# Nanobody interface variants against an SCP domain-containing protein

The target was an SCP domain-containing protein from *Leptotrombidium deliense*.

Target sequence: MKINQTVCEHAVKRVTELSEKCLFDHSGNKGSGYGENLAAGPTECEANVKLWTDEKPLYNSSNTEWQAEAGHYTQVVWKDSLDLCCAQASHCKYKTVTLCSYYPHGNVIGKFNDNV

Starting nanobody, numbered sequentially: QVQLVETGGGLVQPGGSLKLSCAASGSNFRTILSGWYRQAPGKQRELVATMSYDGGTHSEDSVKGRFTISRDNAKNTVYLQMNSLKPEDTAVYYCNALILDERSRVYWGQGTQVTVSS

Backbone model:
């Protein structure tokens, strides 16, 4: 994956929305075509990525349906997601929030075995 | 080090126009200017306008048709053209940007005051 300016603009818009409205969900990303991972607490990028990749043992490669408990991991490793950008902002509840946007979005039903 | 500077604010009568500018300077890191926000007294800062994925623009419904965001990549500057200004547009206007250093944190300018008063 590589950093893309348009993906970064989306990530900034999204993390800013979460920060300014005191939100922590994906509702504002719905229908955008971007994949999205959120983490709260750690300020280091490596620690946030580790929270997401630590879901790997929960992933069942025999299941081709949506697996919510491993969804952060599957987006991080999604082969067809070519571009990404992460943005970090302060948050009213969690102090620091890190948001990563991925394009094209991952976690497509029926495509997990080709992309994970 | 990195400075985001908004300019172009001021006092204007209802129905008037202003053009805001936001420029980034002083960074050794790639800087991605994102959009325009505003904060009226006693309110939360809210999105006004941003560039969209497909090269178009997105504006809040209350300013749609009146405010236009644009970008000059050669100058690393974003603009907000504000027309048909109303008293409810009175606010401090901010731009934000992503600095692609090791933390990838969002930074804000100091803001520029826009006051629409008869």
């Amino acid at each position: 994956m590589k950093i893309n300016q348009t993906v970064c603009e989306h990530a900034v818009k999204r993390v800013t929305e979460l920060s300014e409205k005191c939100l922590f969900d994906h509702s504002g990303n719905k229908g955008s075509g971007y994949g999205e991972n959120l983490a709260a607490g750690p300020t280091e990028c490596e620690a946030n990525v580790k929270l997401w990749t630590d879901e790997k043992p929960l992933y069942n490669s025999s299941n081709t349906e949506w697996q919510a408990e491993a969804g952060h991991y599957t987006q991080v490793v999604w082969k067809d997601s070519l571009d990404l950008c992460c943005a970090q902002a302060s948050h009213c509840k969690y102090k620091t929030v890190t948001l990563c946007s991925y394009y094209p979005h991952g976690n497509v039903i029926g495509k997990f075995n080709d992309n994970v | 080090q990195v400075q985001l500077v908004e300019t172009g604010g001021g006092l204007v009568q209802p129905g008037g126009s202003l053009k805001l500018s936001c420029a980034a300077s002083g960074s050794n890191f790639r800087t991605i200017l994102s959009g325009w926000y505003r904060q009226a007294p006693g309110k939360q800062r809210e999105l006004v306008a941003t560039m969209s994925y497909d090269g178009g623009t997105h504006s809040e419904d209350s300013v749609k048709g009146r405010f236009t965001i644009s970008r000059d990549n050669a100058k690393n500057t974003v603009y907000l053209q504000m027309n048909s200004l109303k008293p409810e547009d009175t606010a401090v206007y901010y731009c934000n940007a992503l600095i692609l250093d090791e933390r990838s944190r969002v930074y804000w300018g100091q803001g520029t005051q826009v006051t629409v008063s008869s």

All structures and binding outcomes were computed predictions, not measurements.

## CDR2 and the target's N-terminal helix

The first variant changed binder serine 52 to isoleucine and glycine 56 to asparagine, and predicted affinity rose. Neither original residue had a stable contact, whereas Ile52 packed against target Gln5 and Asn56 hydrogen-bonded to it through both backbone and side chain. The pose also shifted: binder Leu33 and Thr50 engaged the helix as Ile32 and Ser34 disengaged. Both replacements were kept.

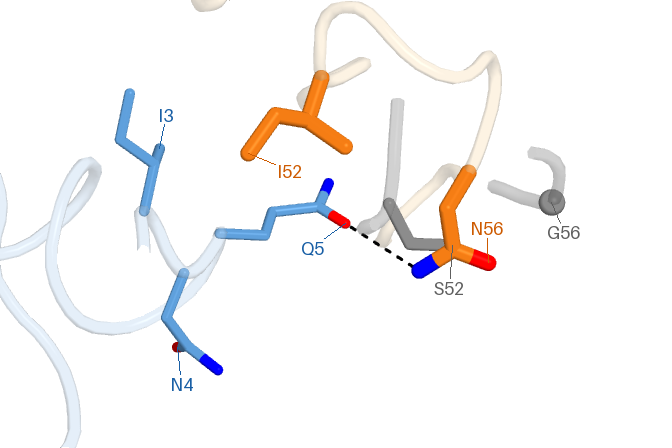
Serine 52 to isoleucine and glycine 56 to asparagine near target Gln5, overlaid on the new pose, with old side chains gray, new ones orange and target residues blue. Only one of the repeated predictions is pictured each time, with dashes for its possible hydrogen bonds; the text follows the consensus of the predictions, so the two can differ.

Changing isoleucine 52 to leucine, asparagine 96 to serine and arginine 105 to asparagine had a strongly negative predicted effect. Ile52 had rested against target Gln5 and Arg105 against target Gln88, but the variant could not be placed reliably, leaving the cause unresolved.

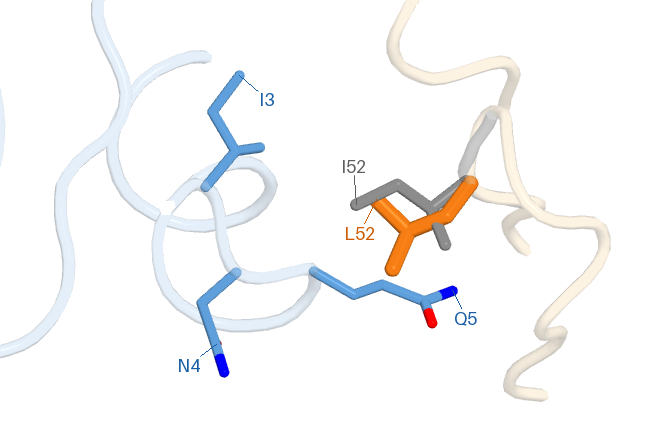
Isoleucine 52 to leucine near target Ile3, Asn4 and Gln5, overlaid on the earlier pose.

## The acidic sites at target Glu9 and Glu44

With histidine 58 to arginine and arginine 103 to asparagine, the modelled interface improved. His58 had hydrogen-bonded to target Glu9; the longer, positively charged Arg58 formed a salt bridge with it and also lay against target Gln5 and Thr6. At position 103, the hydrogen bond moved from the backbone of target Pro42 to that of Cys45. Either replacement may have helped, and both were carried forward.

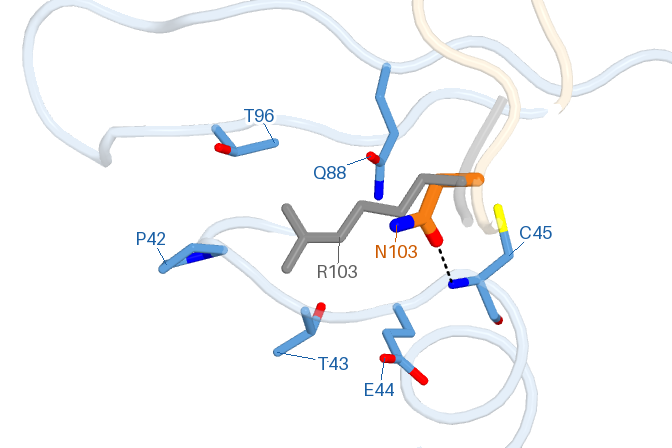
Arginine 103 to asparagine beside target Pro42 to Cys45 and Gln88.

Predicted affinity fell on changing isoleucine 52 to serine, threonine 57 to serine and arginine 58 to tyrosine. The small Ser52 no longer packed against target Gln5, and the neutral Tyr58 gave up the salt bridge to target Glu9. Binder Asn56 also lost a hydrogen bond, suggesting a generally looser hold on the helix.

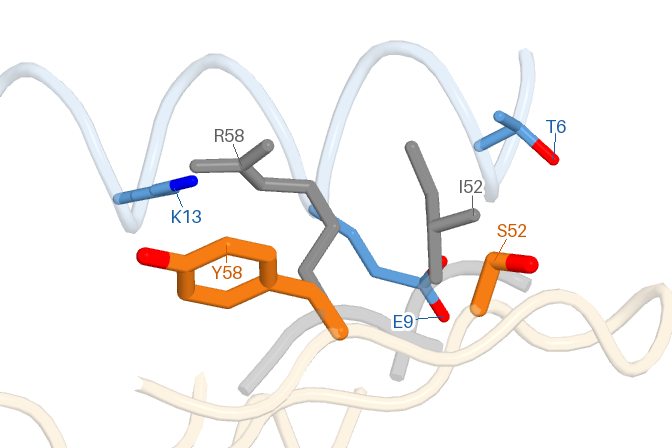
Arginine 58 to tyrosine and isoleucine 52 to serine near target Thr6, Glu9 and Lys13, overlaid on the new pose.

The next variant combined leucine 100 to aspartate, glutamate 102 to arginine and serine 104 to tyrosine, with a positive predicted effect. Glu102 had placed a negative charge near target Glu44, whereas Arg102 formed a salt bridge with it and a backbone hydrogen bond with target Cys45. Tyr104 retained the backbone bond to target Gln88 and added packing against target Cys45 and Cys86. Position 100 made no lasting contact either way, so charge pairing and added packing were the likelier causes. All three replacements were retained.

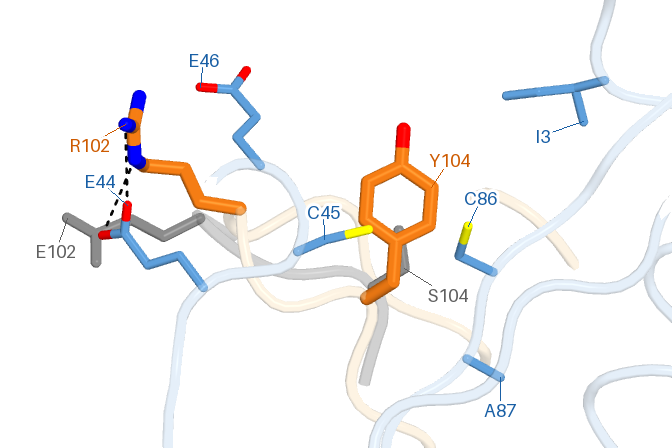
Serine 104 to tyrosine and glutamate 102 to arginine with target Glu44, Cys45 and Cys86.

## CDR3 and CDR2 across the target's helix and strand

The modelled interface deteriorated sharply with leucine 98 to tyrosine and valine 106 to leucine. Leu98 had occupied a nonpolar patch formed by target Cys8, Val12 and Ala87, while Val106 had touched Val12 and paired with the backbone of target Gln88. The larger side chains may not have fitted, although no dependable pose emerged to confirm this.

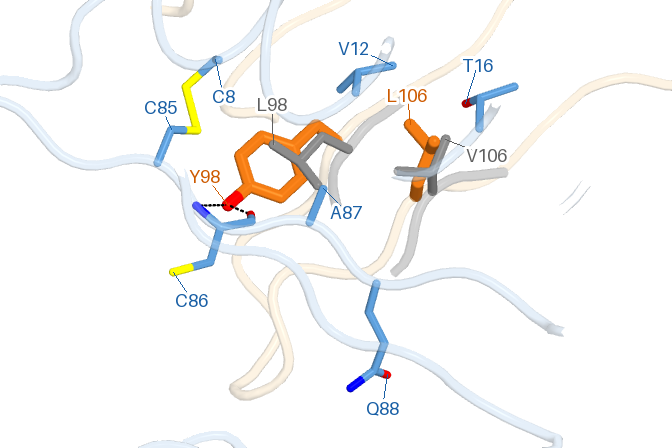
Leucine 98 to tyrosine and valine 106 to leucine near target Cys8, Val12, Ala87 and Gln88.

When arginine 58 to glutamine was combined with arginine 102 to glycine and asparagine 103 to leucine, predicted affinity fell. The salt bridges to target Glu9 and Glu44 both disappeared, and Gly102 held no stable contact. A hydrogen bond from Gln58 to target Thr6 and packing of Leu103 against target Glu44 apparently did not compensate.

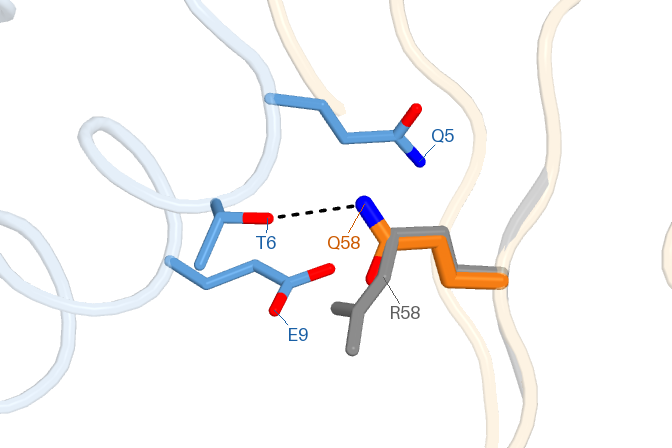
Arginine 58 to glutamine beside target Gln5, Thr6 and Glu9.

Changing arginine 58 to asparagine and asparagine 96 to phenylalanine left predicted affinity essentially unchanged. Asn58 offered target Glu9 a hydrogen bond in place of the salt bridge, while Phe96 packed against target Val12, which Asn96 had only grazed. A loss and a gain may have cancelled. Neither replacement was adopted.

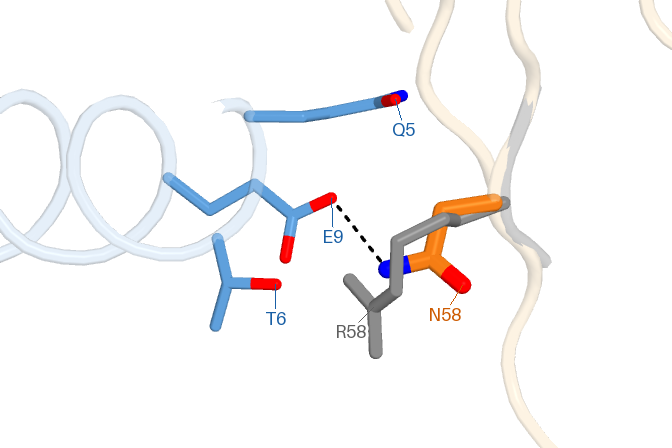
Arginine 58 to asparagine beside target Gln5, Thr6 and Glu9.

## The surroundings of target Gln5 and Gln88

The predicted effect of threonine 50 to valine, tyrosine 53 to leucine and tyrosine 104 to threonine was negative. Valine resembles threonine in shape but lacks its hydroxyl, and the hydrogen bonds from position 50 to target Gln5 and Glu9 vanished, as did those from binder Asn56. Thr104 kept its backbone bond but no longer packed against target Cys45. Position 53 remained marginal to the interface.

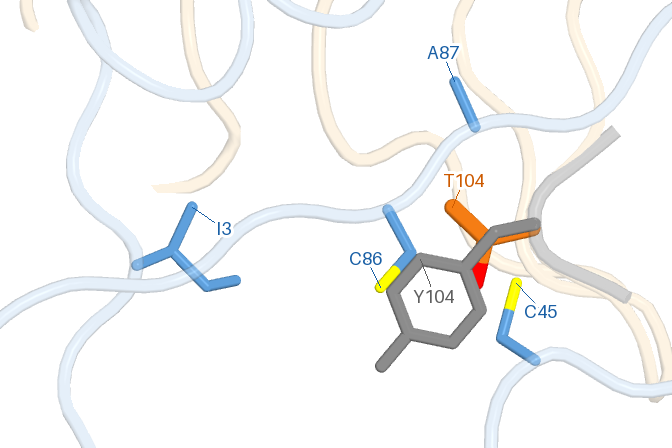
Tyrosine 104 to threonine near target Cys45 and Cys86.

Predicted affinity fell steeply with leucine 33 to phenylalanine, threonine 50 to lysine and isoleucine 52 to valine. Phe33 additionally reached target Val12, Lys50 formed a salt bridge with target Glu9, and Val52 still met target Gln5. However, binder positions 50 and 56 lost their hydrogen bonds to Gln5, which may have outweighed the new contacts.

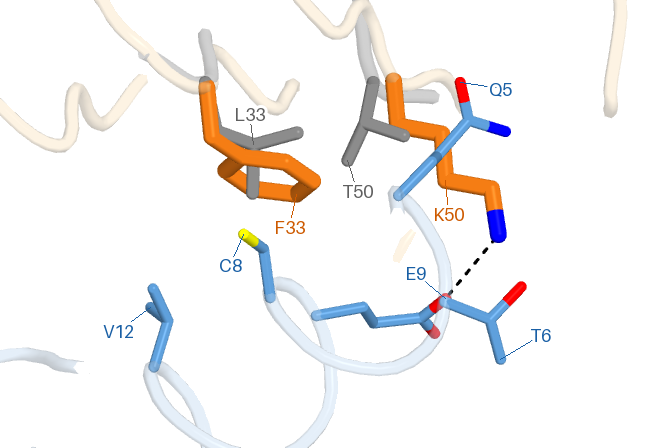
Leucine 33 to phenylalanine and threonine 50 to lysine with target Gln5, Cys8, Glu9 and Val12.

After the replacements aspartate 54 to glutamate, asparagine 56 to threonine and arginine 105 to serine, the modelled interface improved. Position 54 had no stable contact before or after, Thr56 kept only the backbone bond to target Gln5, and Ser105 gave up packing against target Gln88 and Ala89. Binder Arg58 gained packing against target Glu9, but the contacts did not readily explain the result. This variant became the best design so far.

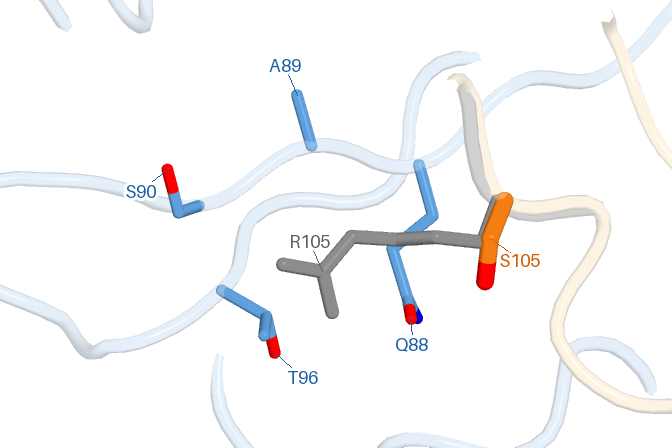
Arginine 105 to serine near target Gln88, Ala89 and Ser90.

## The nonpolar patch around target Val12

Pairing arginine 58 to glutamine with leucine 98 to tyrosine had a large negative predicted effect. The replacements removed the charge facing target Glu9 and put a bulky, hydroxyl-bearing ring at the position facing the nonpolar patch. As with the earlier Tyr98 variant, no credible binding arrangement was found, which cast suspicion on tyrosine here, though it was not tested alone.

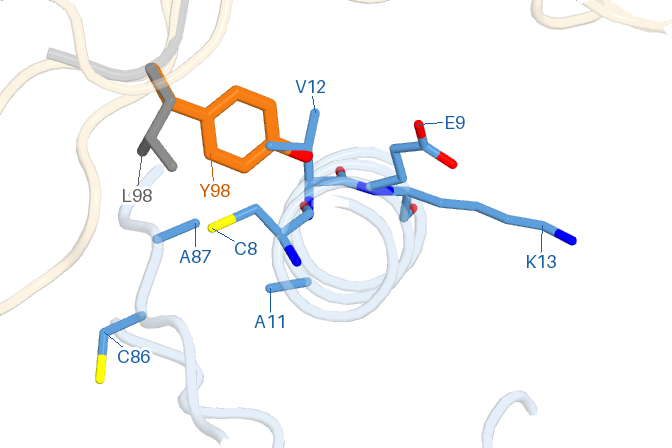
Leucine 98 to tyrosine near target Cys8, Val12 and Ala87, overlaid on the earlier pose.

For isoleucine 52 to threonine, leucine 98 to valine and serine 105 to threonine, predicted affinity fell. Thr52 still packed against target Gln5, and position 105 stayed peripheral. The shorter Val98, however, lost leucine's packing and merely brushed target Val12 and Cys86. Together with the tyrosine variants, this suggested that the patch suited a side chain of about leucine's size.

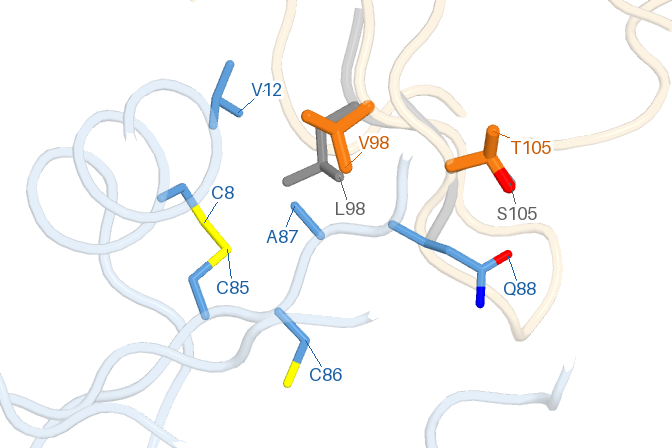
Leucine 98 to valine and serine 105 to threonine with target Cys8, Val12, Cys86 and Gln88.

## Backbone contacts of CDR2 and CDR3

The modelled interface deteriorated on changing isoleucine 52 to proline and asparagine 103 to glycine. Pro52 remained against target Gln5, but binder Thr50 and Thr56 lost their backbone bonds to it, perhaps because proline constrained the loop. Asn103 had packed against target Thr43, whereas Gly103 made only glancing contacts.

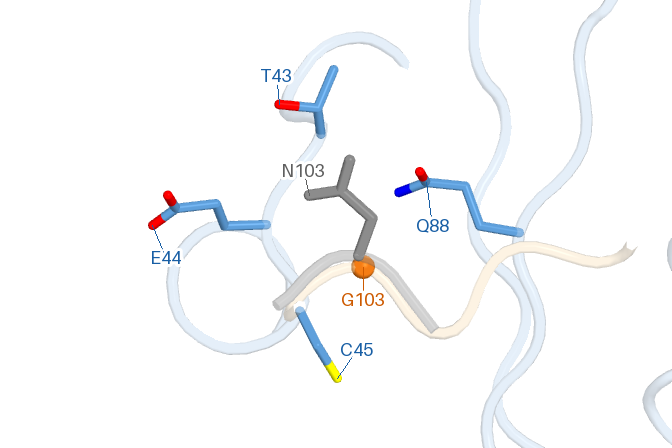
Asparagine 103 to glycine near target Thr43, Glu44, Cys45 and Gln88.

With arginine 102 to lysine and serine 105 to proline, predicted affinity fell sharply. No reliable pose showed whether lysine could keep arginine's salt bridge to target Glu44. Ser105 had made little contact itself, but both its neighbours bonded to the backbone of target Gln88, a pairing that proline could plausibly distort.

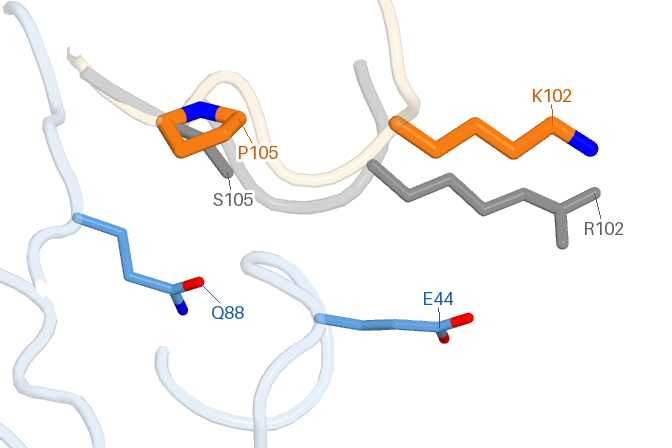
Arginine 102 to lysine and serine 105 to proline near target Glu44 and Gln88, overlaid on the earlier pose.

A variant carrying threonine 50 to leucine and tyrosine 104 to phenylalanine had a strongly negative predicted effect. Phe104 preserved the backbone bond to target Gln88 and packed against target Ile3, Cys45 and Cys86. Leu50 made none of threonine's hydrogen bonds to target Gln5 and Glu9, and binder Thr56 and Arg58 also lost contacts with Gln5, making position 50 the likelier cause.

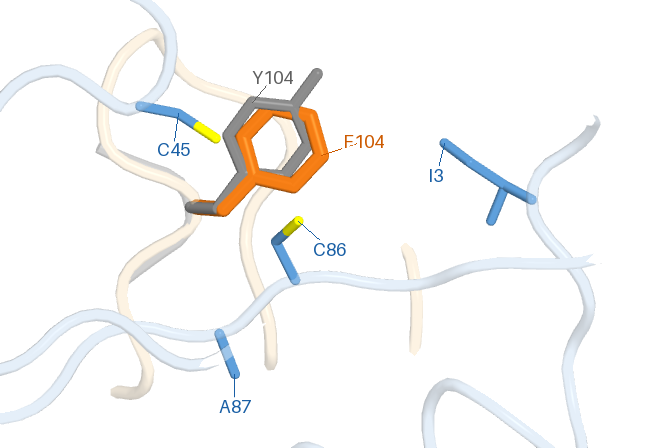
Tyrosine 104 to phenylalanine beside target Ile3, Cys45 and Cys86.

## The whole interface

The best design overall had far higher predicted affinity than the start and a confidently modelled interface. Its new residues were Ile52, Glu54, Thr56, Arg58, Asp100, Arg102, Asn103, Tyr104 and Ser105.

Final sequence: QVQLVETGGGLVQPGGSLKLSCAASGSNFRTILSGWYRQAPGKQRELVATMIYEGTTRSEDSVKGRFTISRDNAKNTVYLQMNSLKPEDTAVYYCNALIDDRNYSVYWGQGTQVTVSS

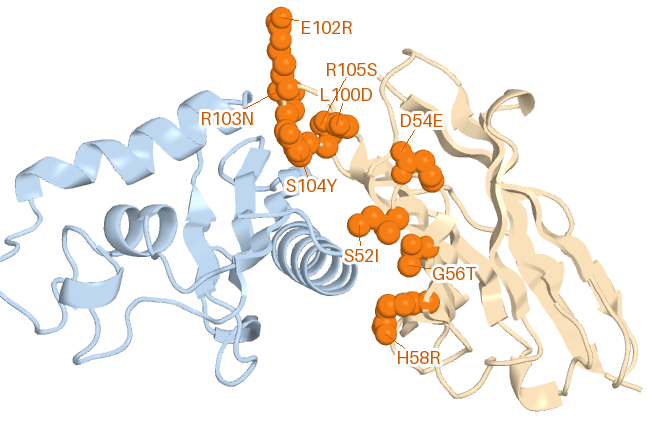
The final complex, with the target pale blue, the binder pale orange and side chains that differ from the start as orange spheres.

At target Gln5 and Glu9, the predictions favored a hydrogen-bond network built on binder Thr50, with its small hydroxyl-bearing side chain, and the backbone of position 56. Aliphatic Leu33 and Ile52 supplied packing and Arg58 a complementary charge, although Asn58 was tolerated alongside Phe96. At the nonpolar patch around target Val12, they favored the aliphatic binder residues Leu98 and Val106.

Elsewhere in CDR3, they favored arginine at 102 opposite target Glu44, an aromatic ring at 104 against target Cys45, and backbone pairing of 104 and 106 with target Gln88. Framework Arg45, Leu47 and Trp108 contacted target Glu20, Glu9 and Thr16, respectively, but were never varied.

Because replacements always came in groups, the features to avoid remained inferences: a nonpolar or long side chain at binder position 50, a much larger or smaller one at 98, a negative charge at 102, and proline or glycine beside the backbone contacts of CDR2 and CDR3.